# Nanobody substitutions against a Bacilli DUF5640 protein

The chemical problem at this site was to cover exposed aromatic and aliphatic side chains on a set of β-strands while accommodating the acidic and polar groups beside them. The target was a DUF5640 domain-containing protein from Bacilli, and the binder was a nanobody. All structures here were modeled, so every effect on binding is a prediction rather than a measurement.

Target sequence: MSCFAFFTIFLLTACGASTQDNLQSQKWNVVATNGEAYTASFGQDTITFTFAGISMGFSYSIDGDVLTMERQDSDEGPISFNIEKNSDEYTFTAQTEDVKDQYGDLTLSEAK

Starting nanobody: EVQLVESGGGLVQAGGSLRLSCVASGITFKYNQVAWYRQPPGNERDWVATIFLGASFYADSVKGRFTVSRDNAKNTLYLQMNSLEPEDTATYYCWDFRNGIWGQGTLVTVSS

This is the structural model for those sequences.
């Protein structure tokens, strides 16, 4: 069955790597509008952000174009971003003003 | 111009407490990564404490005794120092990772 011909249903997902697969394939340099810069590594269910040898883990999931993450060591509420891919970069746009104030909007570029 | 000004240092007996402040001008803390360092007499500057993605991180020598916090409305980073020891005697500095700027420092002397 061709991915192109009969897809208007389920099979759109069968033709390509997911956003999550692409994020998992490499490390990312992150520049945030909150003034922070760090690296990101996407595991199976955890994002690791690393700055100056310090690492923080967030559980995460991606549903469509929305990434939701939560701190593993806190009951702070969910942190959600809209995902946009532009060429070799991703932009994570904060869904709420509180998320934008605390985490910023993120630009992810390939670490290598 | 970007400036960091530390204050709150002084002479204190062992077991005592001090609260240091680092006030930023020309920047906002939600756009900068700022940390506490200290320089003991005759020694190099050592990292003390950092806030990263809303979480606090500490050098092993100060864990459980020092607390770093941030008040973005006042552009101020704080260091609450409890159970002070003579080994905590140092000039304490703020460092802005993004701009590569040190404050002028505040001297803390802990007498036995």

Numbering runs sequentially along each chain, not by an antibody scheme. Substitutions always refer to the binder, and each design was compared with its parent, the best design up to that point.

At the start, the binder's CDR2 residues F52, L53 and F57 lay across target Y38, F49, F51, I54 and M56, and its framework W47 also met target I54. In CDR1, K30 formed a salt bridge with target D101, while Y31 and Q33 contacted the target's T33–E36 stretch. CDR3's F97 rested against target F51.

## 1. Q33S

Q33S, in CDR1, reduced predicted binding. Glutamine had packed against target E36 and F51. The shorter serine hydrogen-bonded to E36 but no longer reached F51. Binder Y31 and R98 gained contacts, but the K30 salt bridge and L53's backbone bond to target E36 disappeared. In this parent, the gains apparently did not cover the losses.

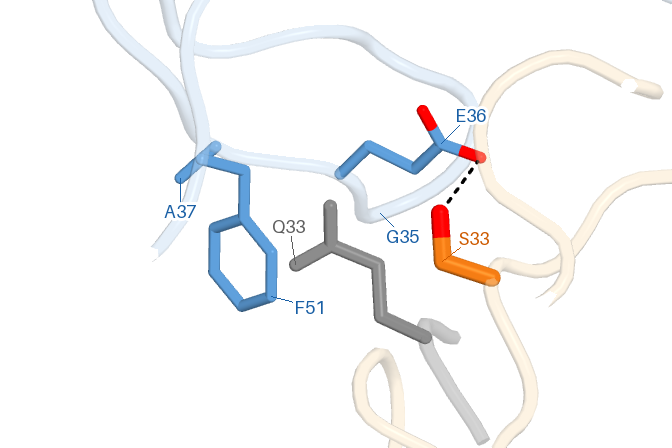
Q33S beside target E36 and F51, with the old side chain gray, the new one orange and target residues blue. Here and below, any dashes link polar atoms that lie close in one sampled model; the discussion ignores those that don't recur across predictions.

## 2. L53V

With L53V in CDR2, predicted binding was greatly reduced. Leucine had packed against target Y38, F49, M56, F58 and Y103. Valine kept the aromatic neighbors but lost M56, and the binder's K30 salt bridge also broke. A shorter, β-branched side chain probably filled this hydrophobic patch less well.

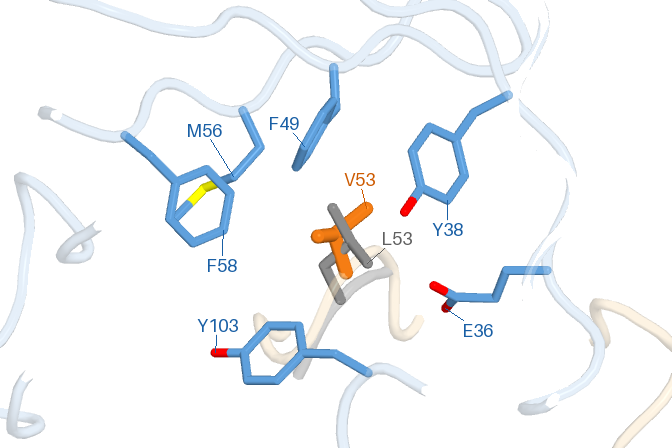
L53V among target Y38, F49, M56, F58 and Y103.

## 3. F57L

Predicted binding for F57L was reduced. The CDR2 phenylalanine had spanned target I54 and M56, whereas leucine reached only I54. The binder's K30 salt bridge and F52's contact with target T50 were also lost. The broad ring seemed better suited to covering both flexible, nonpolar side chains.

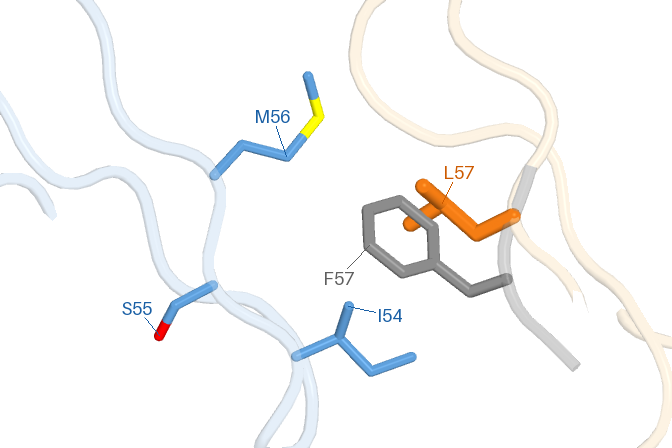
F57L next to target I54, S55 and M56.

## 4. Q33H+F52W+L53H

Q33H+F52W+L53H left predicted binding reduced. Binder H33 kept glutamine's partners, and W52 added target I54 and a hydrogen bond to target E36. H53 formed hydrogen bonds with target E36 and R71 but gave up Y38, F49 and F58. Putting a polar ring in that hydrophobic patch was a plausible cost, although no substitution was isolated. The starting design remained the parent.

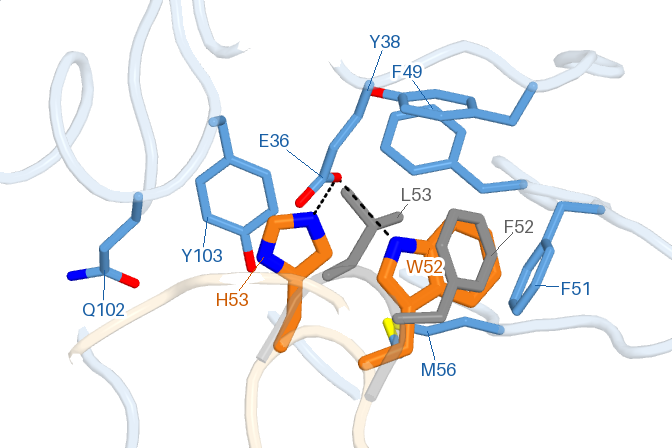
F52W and L53H with target E36, Y38, F49, F51, M56 and Y103.

## 5. Y31N+N32R+F52W+F97Y

After Y31N+N32R+F52W+F97Y, predicted binding was essentially unchanged. Binder N31 traded tyrosine's packing on target T33 and N34 for a hydrogen bond to the target D101 backbone. W52 extended to target I54, Y97 stayed on target F51, and R32 only grazed the surface. Binder L53 and A55 lost contacts, perhaps offsetting the gains, and the set was not kept.

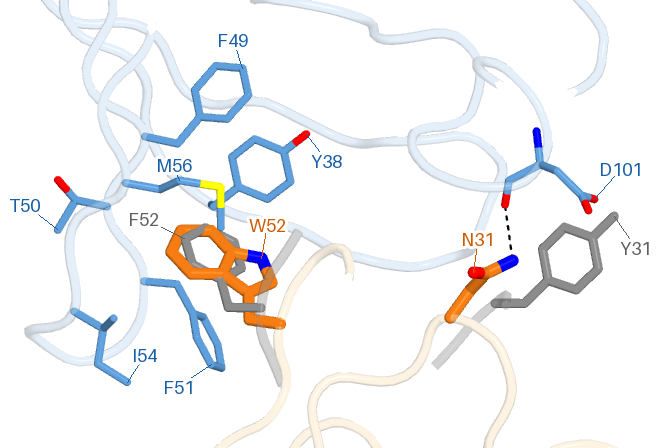
F52W and Y31N near target Y38, F49, F51, I54, M56 and D101.

## 6. Y31R

Y31R improved predicted binding and became the parent. Arginine lay against target G35 instead of T33 and N34. Binder T50 gained target I54, and R98 hydrogen-bonded to the target G35 backbone, although the K30 salt bridge was lost. Arginine formed no salt bridge itself, so the benefit may have come from how the neighboring loops settled.

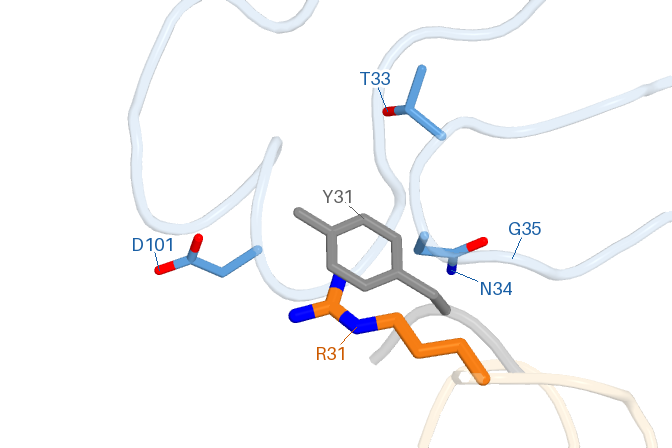
Y31R alongside target T33, N34, G35 and D101.

## 7. R31N+Q33S+F97Y

Predicted binding was improved again by R31N+Q33S+F97Y, which was carried forward. Binder N31 sat against target N34 rather than G35, and Y97 retained target F51 and A52. S33 replaced glutamine's bond to the target A37 backbone with hydrogen bonds to E36, this time keeping F51. The binder's K30 salt bridge returned, and R98 bonded to the target N34 backbone. Since Q33S alone had been unfavorable, its value probably depended on its neighbors.

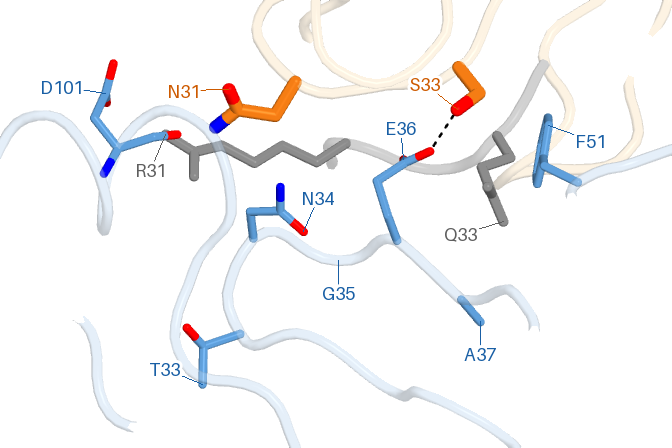
Q33S and R31N with target N34, G35, E36, A37 and F51.

## 8. L53Y+F57L+Y97F

L53Y+F57L+Y97F sharply reduced predicted binding. The model could not place the binder reliably, so the new contacts were unknown. In the parent, L53 and F57 had both covered target M56, and Y97 had met target F51 and A52. F57L had already been unfavorable alone, and tyrosine may have crowded leucine's site.

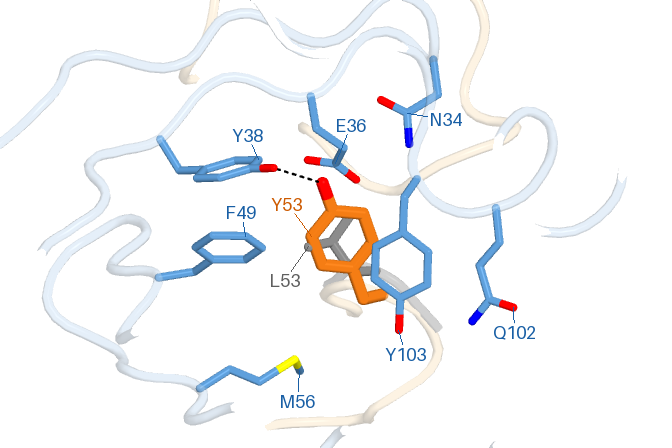
L53Y with target Y38, F49, M56, Q102 and Y103.

## 9. N31L

For N31L, predicted binding was greatly reduced. Asparagine had rested against target N34, while leucine found no stable partner. Binder T50 lost target I54, Y97 lost target A52, and R98 lost its salt bridge to target E36. Tyrosine, arginine and asparagine can all hydrogen-bond, so a purely nonpolar side chain may have suited this polar edge poorly.

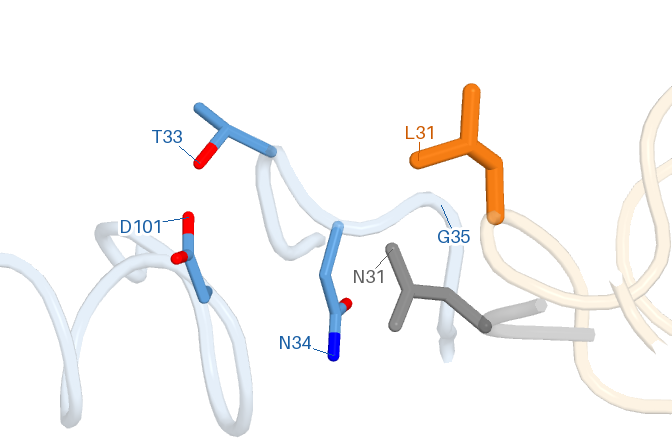
N31L near target T33, N34, G35 and D101.

## 10. T28S+N31Y+N32R+F52W

T28S+N31Y+N32R+F52W made no appreciable difference to predicted binding and was not kept. Binder W52 added target T50, I54 and S55, and Y31 lay against target D101 and Q102 instead of N34. The K30 salt bridge was lost, while binder positions 28 and 32 contributed little or no contact. Broader packing did not bring a net gain here.

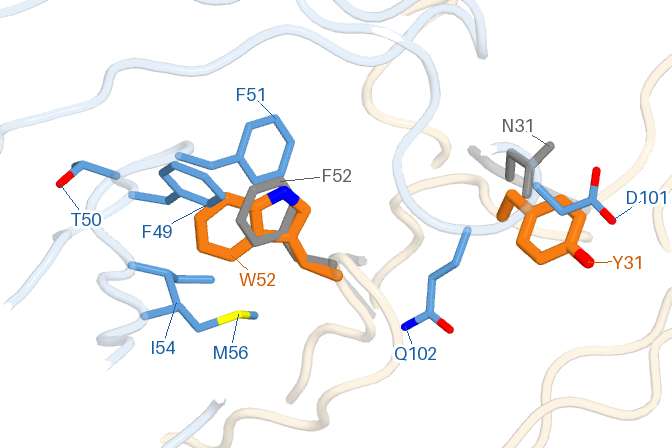
F52W and N31Y with target T50, F51, I54, M56, D101 and Q102.

## 11. F29L+N32R+V34I+F52W

F29L+N32R+V34I+F52W gave improved predicted binding and became the parent. Binder W52 kept target Y38, F49, F51 and M56 and added T50 and I54, as suits a larger ring on a broad hydrophobic face. R32 only brushed target E36, and binder N31 lost target N34. L29 and I34 had no stable target contact but may have adjusted CDR1 from within. Because N32R and F52W had also appeared in designs without a gain, neither could take the credit alone.

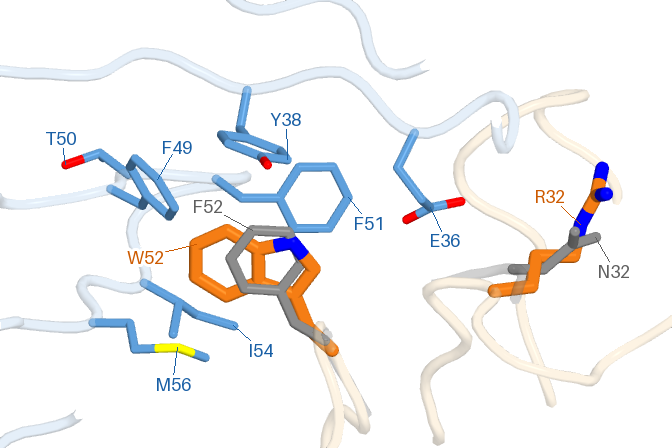
F52W and N32R with target E36, Y38, F49, T50, F51, I54 and M56.

## 12. R98L

R98L, in CDR3, reduced predicted binding. Arginine had formed a salt bridge with target E36 and hydrogen bonds to the target backbone at N34 and G35. Leucine could supply neither and merely skimmed G35, which suggested that this edge needed a long, positively charged donor.

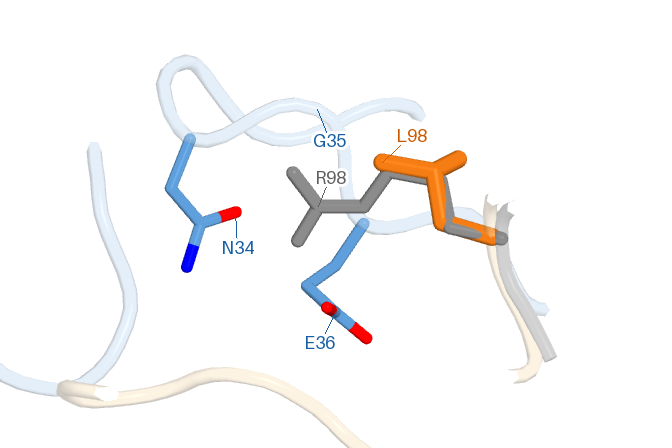
R98L facing target N34, G35 and E36.

## 13. T50A

Under T50A, in CDR2, predicted binding was strongly reduced. Threonine had packed against target I54, which alanine scarcely reached, while binder W52 gained target S55. The visible change was too small to explain so large an effect, though threonine may also have supported the surrounding binder side chains.

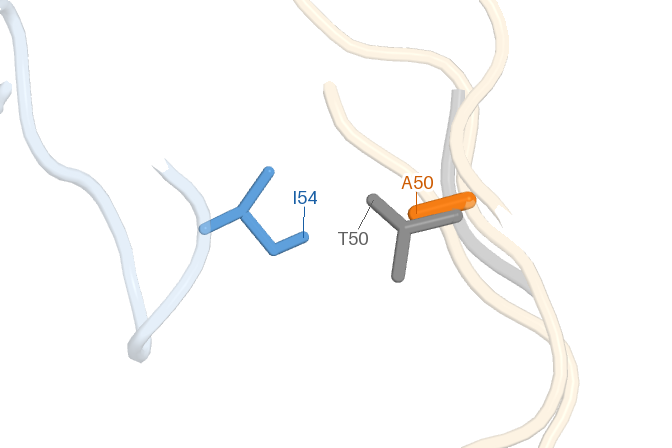
T50A opposite target I54.

## 14. T50I+W52F+F57V

T50I+W52F+F57V greatly reduced predicted binding, and no dependable binding arrangement emerged. Each replaced residue had contacted target I54, and binder W52 and F57 had also shared target M56. Shrinking both rings while enlarging position 50 probably spoiled the fit, even though all the new side chains were hydrophobic.

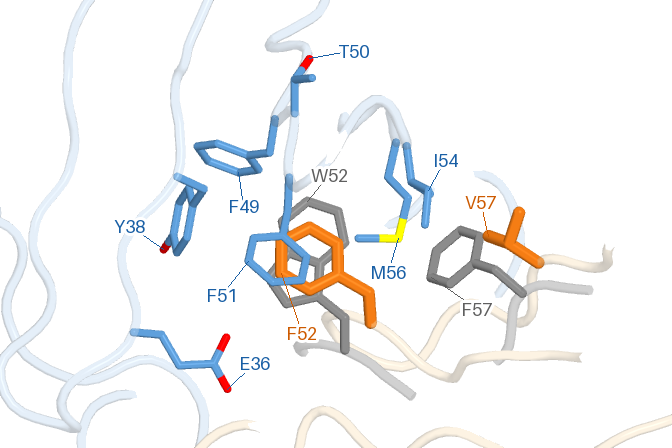
W52F and F57V with target Y38, F49, F51, I54 and M56.

## 15. K30R+S33T+G54D+F57S

With K30R+S33T+G54D+F57S, predicted binding was heavily reduced, and the binder's position became uncertain. In the parent, K30 had paired with target D101, S33 had bonded to target E36, and G54 had grazed target R71. Removing the binder's F57 ring from target I54 and M56 was a likely cost, but the substitutions could not be separated.

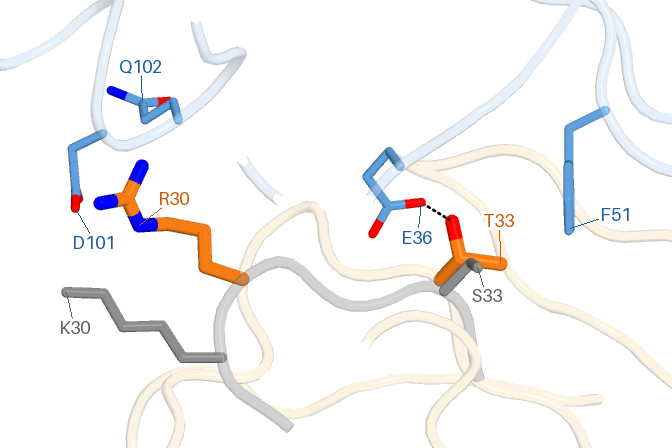
S33T and K30R near target E36, F51, D101 and Q102.

## 16. S56T

S56T left predicted binding about the same and was not adopted. Neither serine nor threonine at this CDR2 position held a stable target contact, so the added methyl group apparently had nothing to gain or disturb.

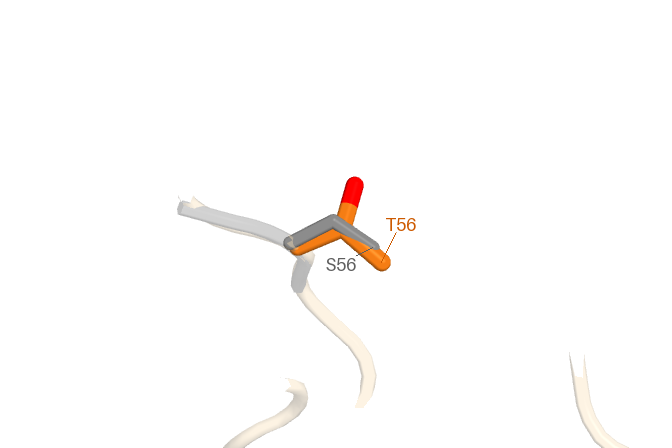
S56T, with no target residue close enough to be drawn.

## 17. R32W+S33G+L53T+Y97W

Predicted binding for R32W+S33G+L53T+Y97W was greatly reduced, with no trustworthy model of the interface. Glycine removed the binder's S33 hydroxyl beside target E36, and threonine put a short, polar group where L53 had met target Y38, F49, M56 and Y103. Either change, or the bulk of the new tryptophans, could have contributed.

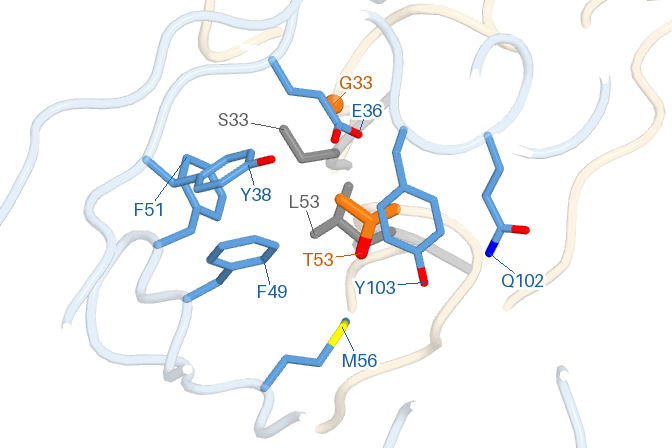
L53T and S33G with target E36, Y38, F49, F51, M56 and Y103.

## The best design and what the target wants

Design 11 was the best overall, with a confidently modeled interface and greatly improved predicted binding over the start. Its net substitutions were F29L+Y31N+N32R+Q33S+V34I+F52W+F97Y.

Final nanobody: EVQLVESGGGLVQAGGSLRLSCVASGITLKNRSIAWYRQPPGNERDWVATIWLGASFYADSVKGRFTVSRDNAKNTLYLQMNSLEPEDTATYYCWDYRNGIWGQGTLVTVSS

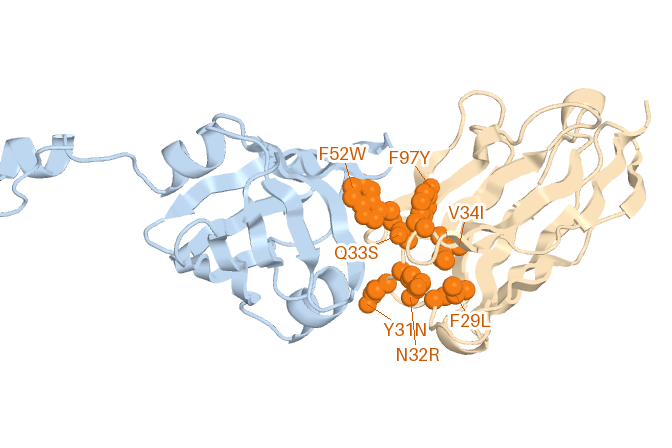
The final complex, with the target pale blue, the binder pale orange and side chains that differ from the start as orange spheres.

The predictions favored close hydrophobic coverage of the target's strands. That meant an aromatic at binder position 52, tryptophan in the best design, over target Y38, F49, F51, I54 and M56. It also meant leucine at binder 53 against target Y38, F49, M56 and Y103, and phenylalanine at binder 57 across target I54 and M56. Binder T50 and W47 flanked target I54, while an aromatic at binder 97 covered target F51 and A52.

At the polar edge, the predictions favored arginine at binder 98 for target E36 and the N34–G35 backbone. Binder S33 also bonded to target E36, though it was favored only in combination. Binder position 31 suited a hydrogen-bonding side chain, and in the final model N31 bonded to the target D101 backbone. The binder's K30 salt bridge to that residue was present in the best design, but one improvement had come without it.

The clearest changes to avoid were smaller side chains at binder positions 50, 53 and 57, and leucine at 31 or 98. Every design that replaced L53 or F57 had reduced predicted binding, even when the replacement was also hydrophobic.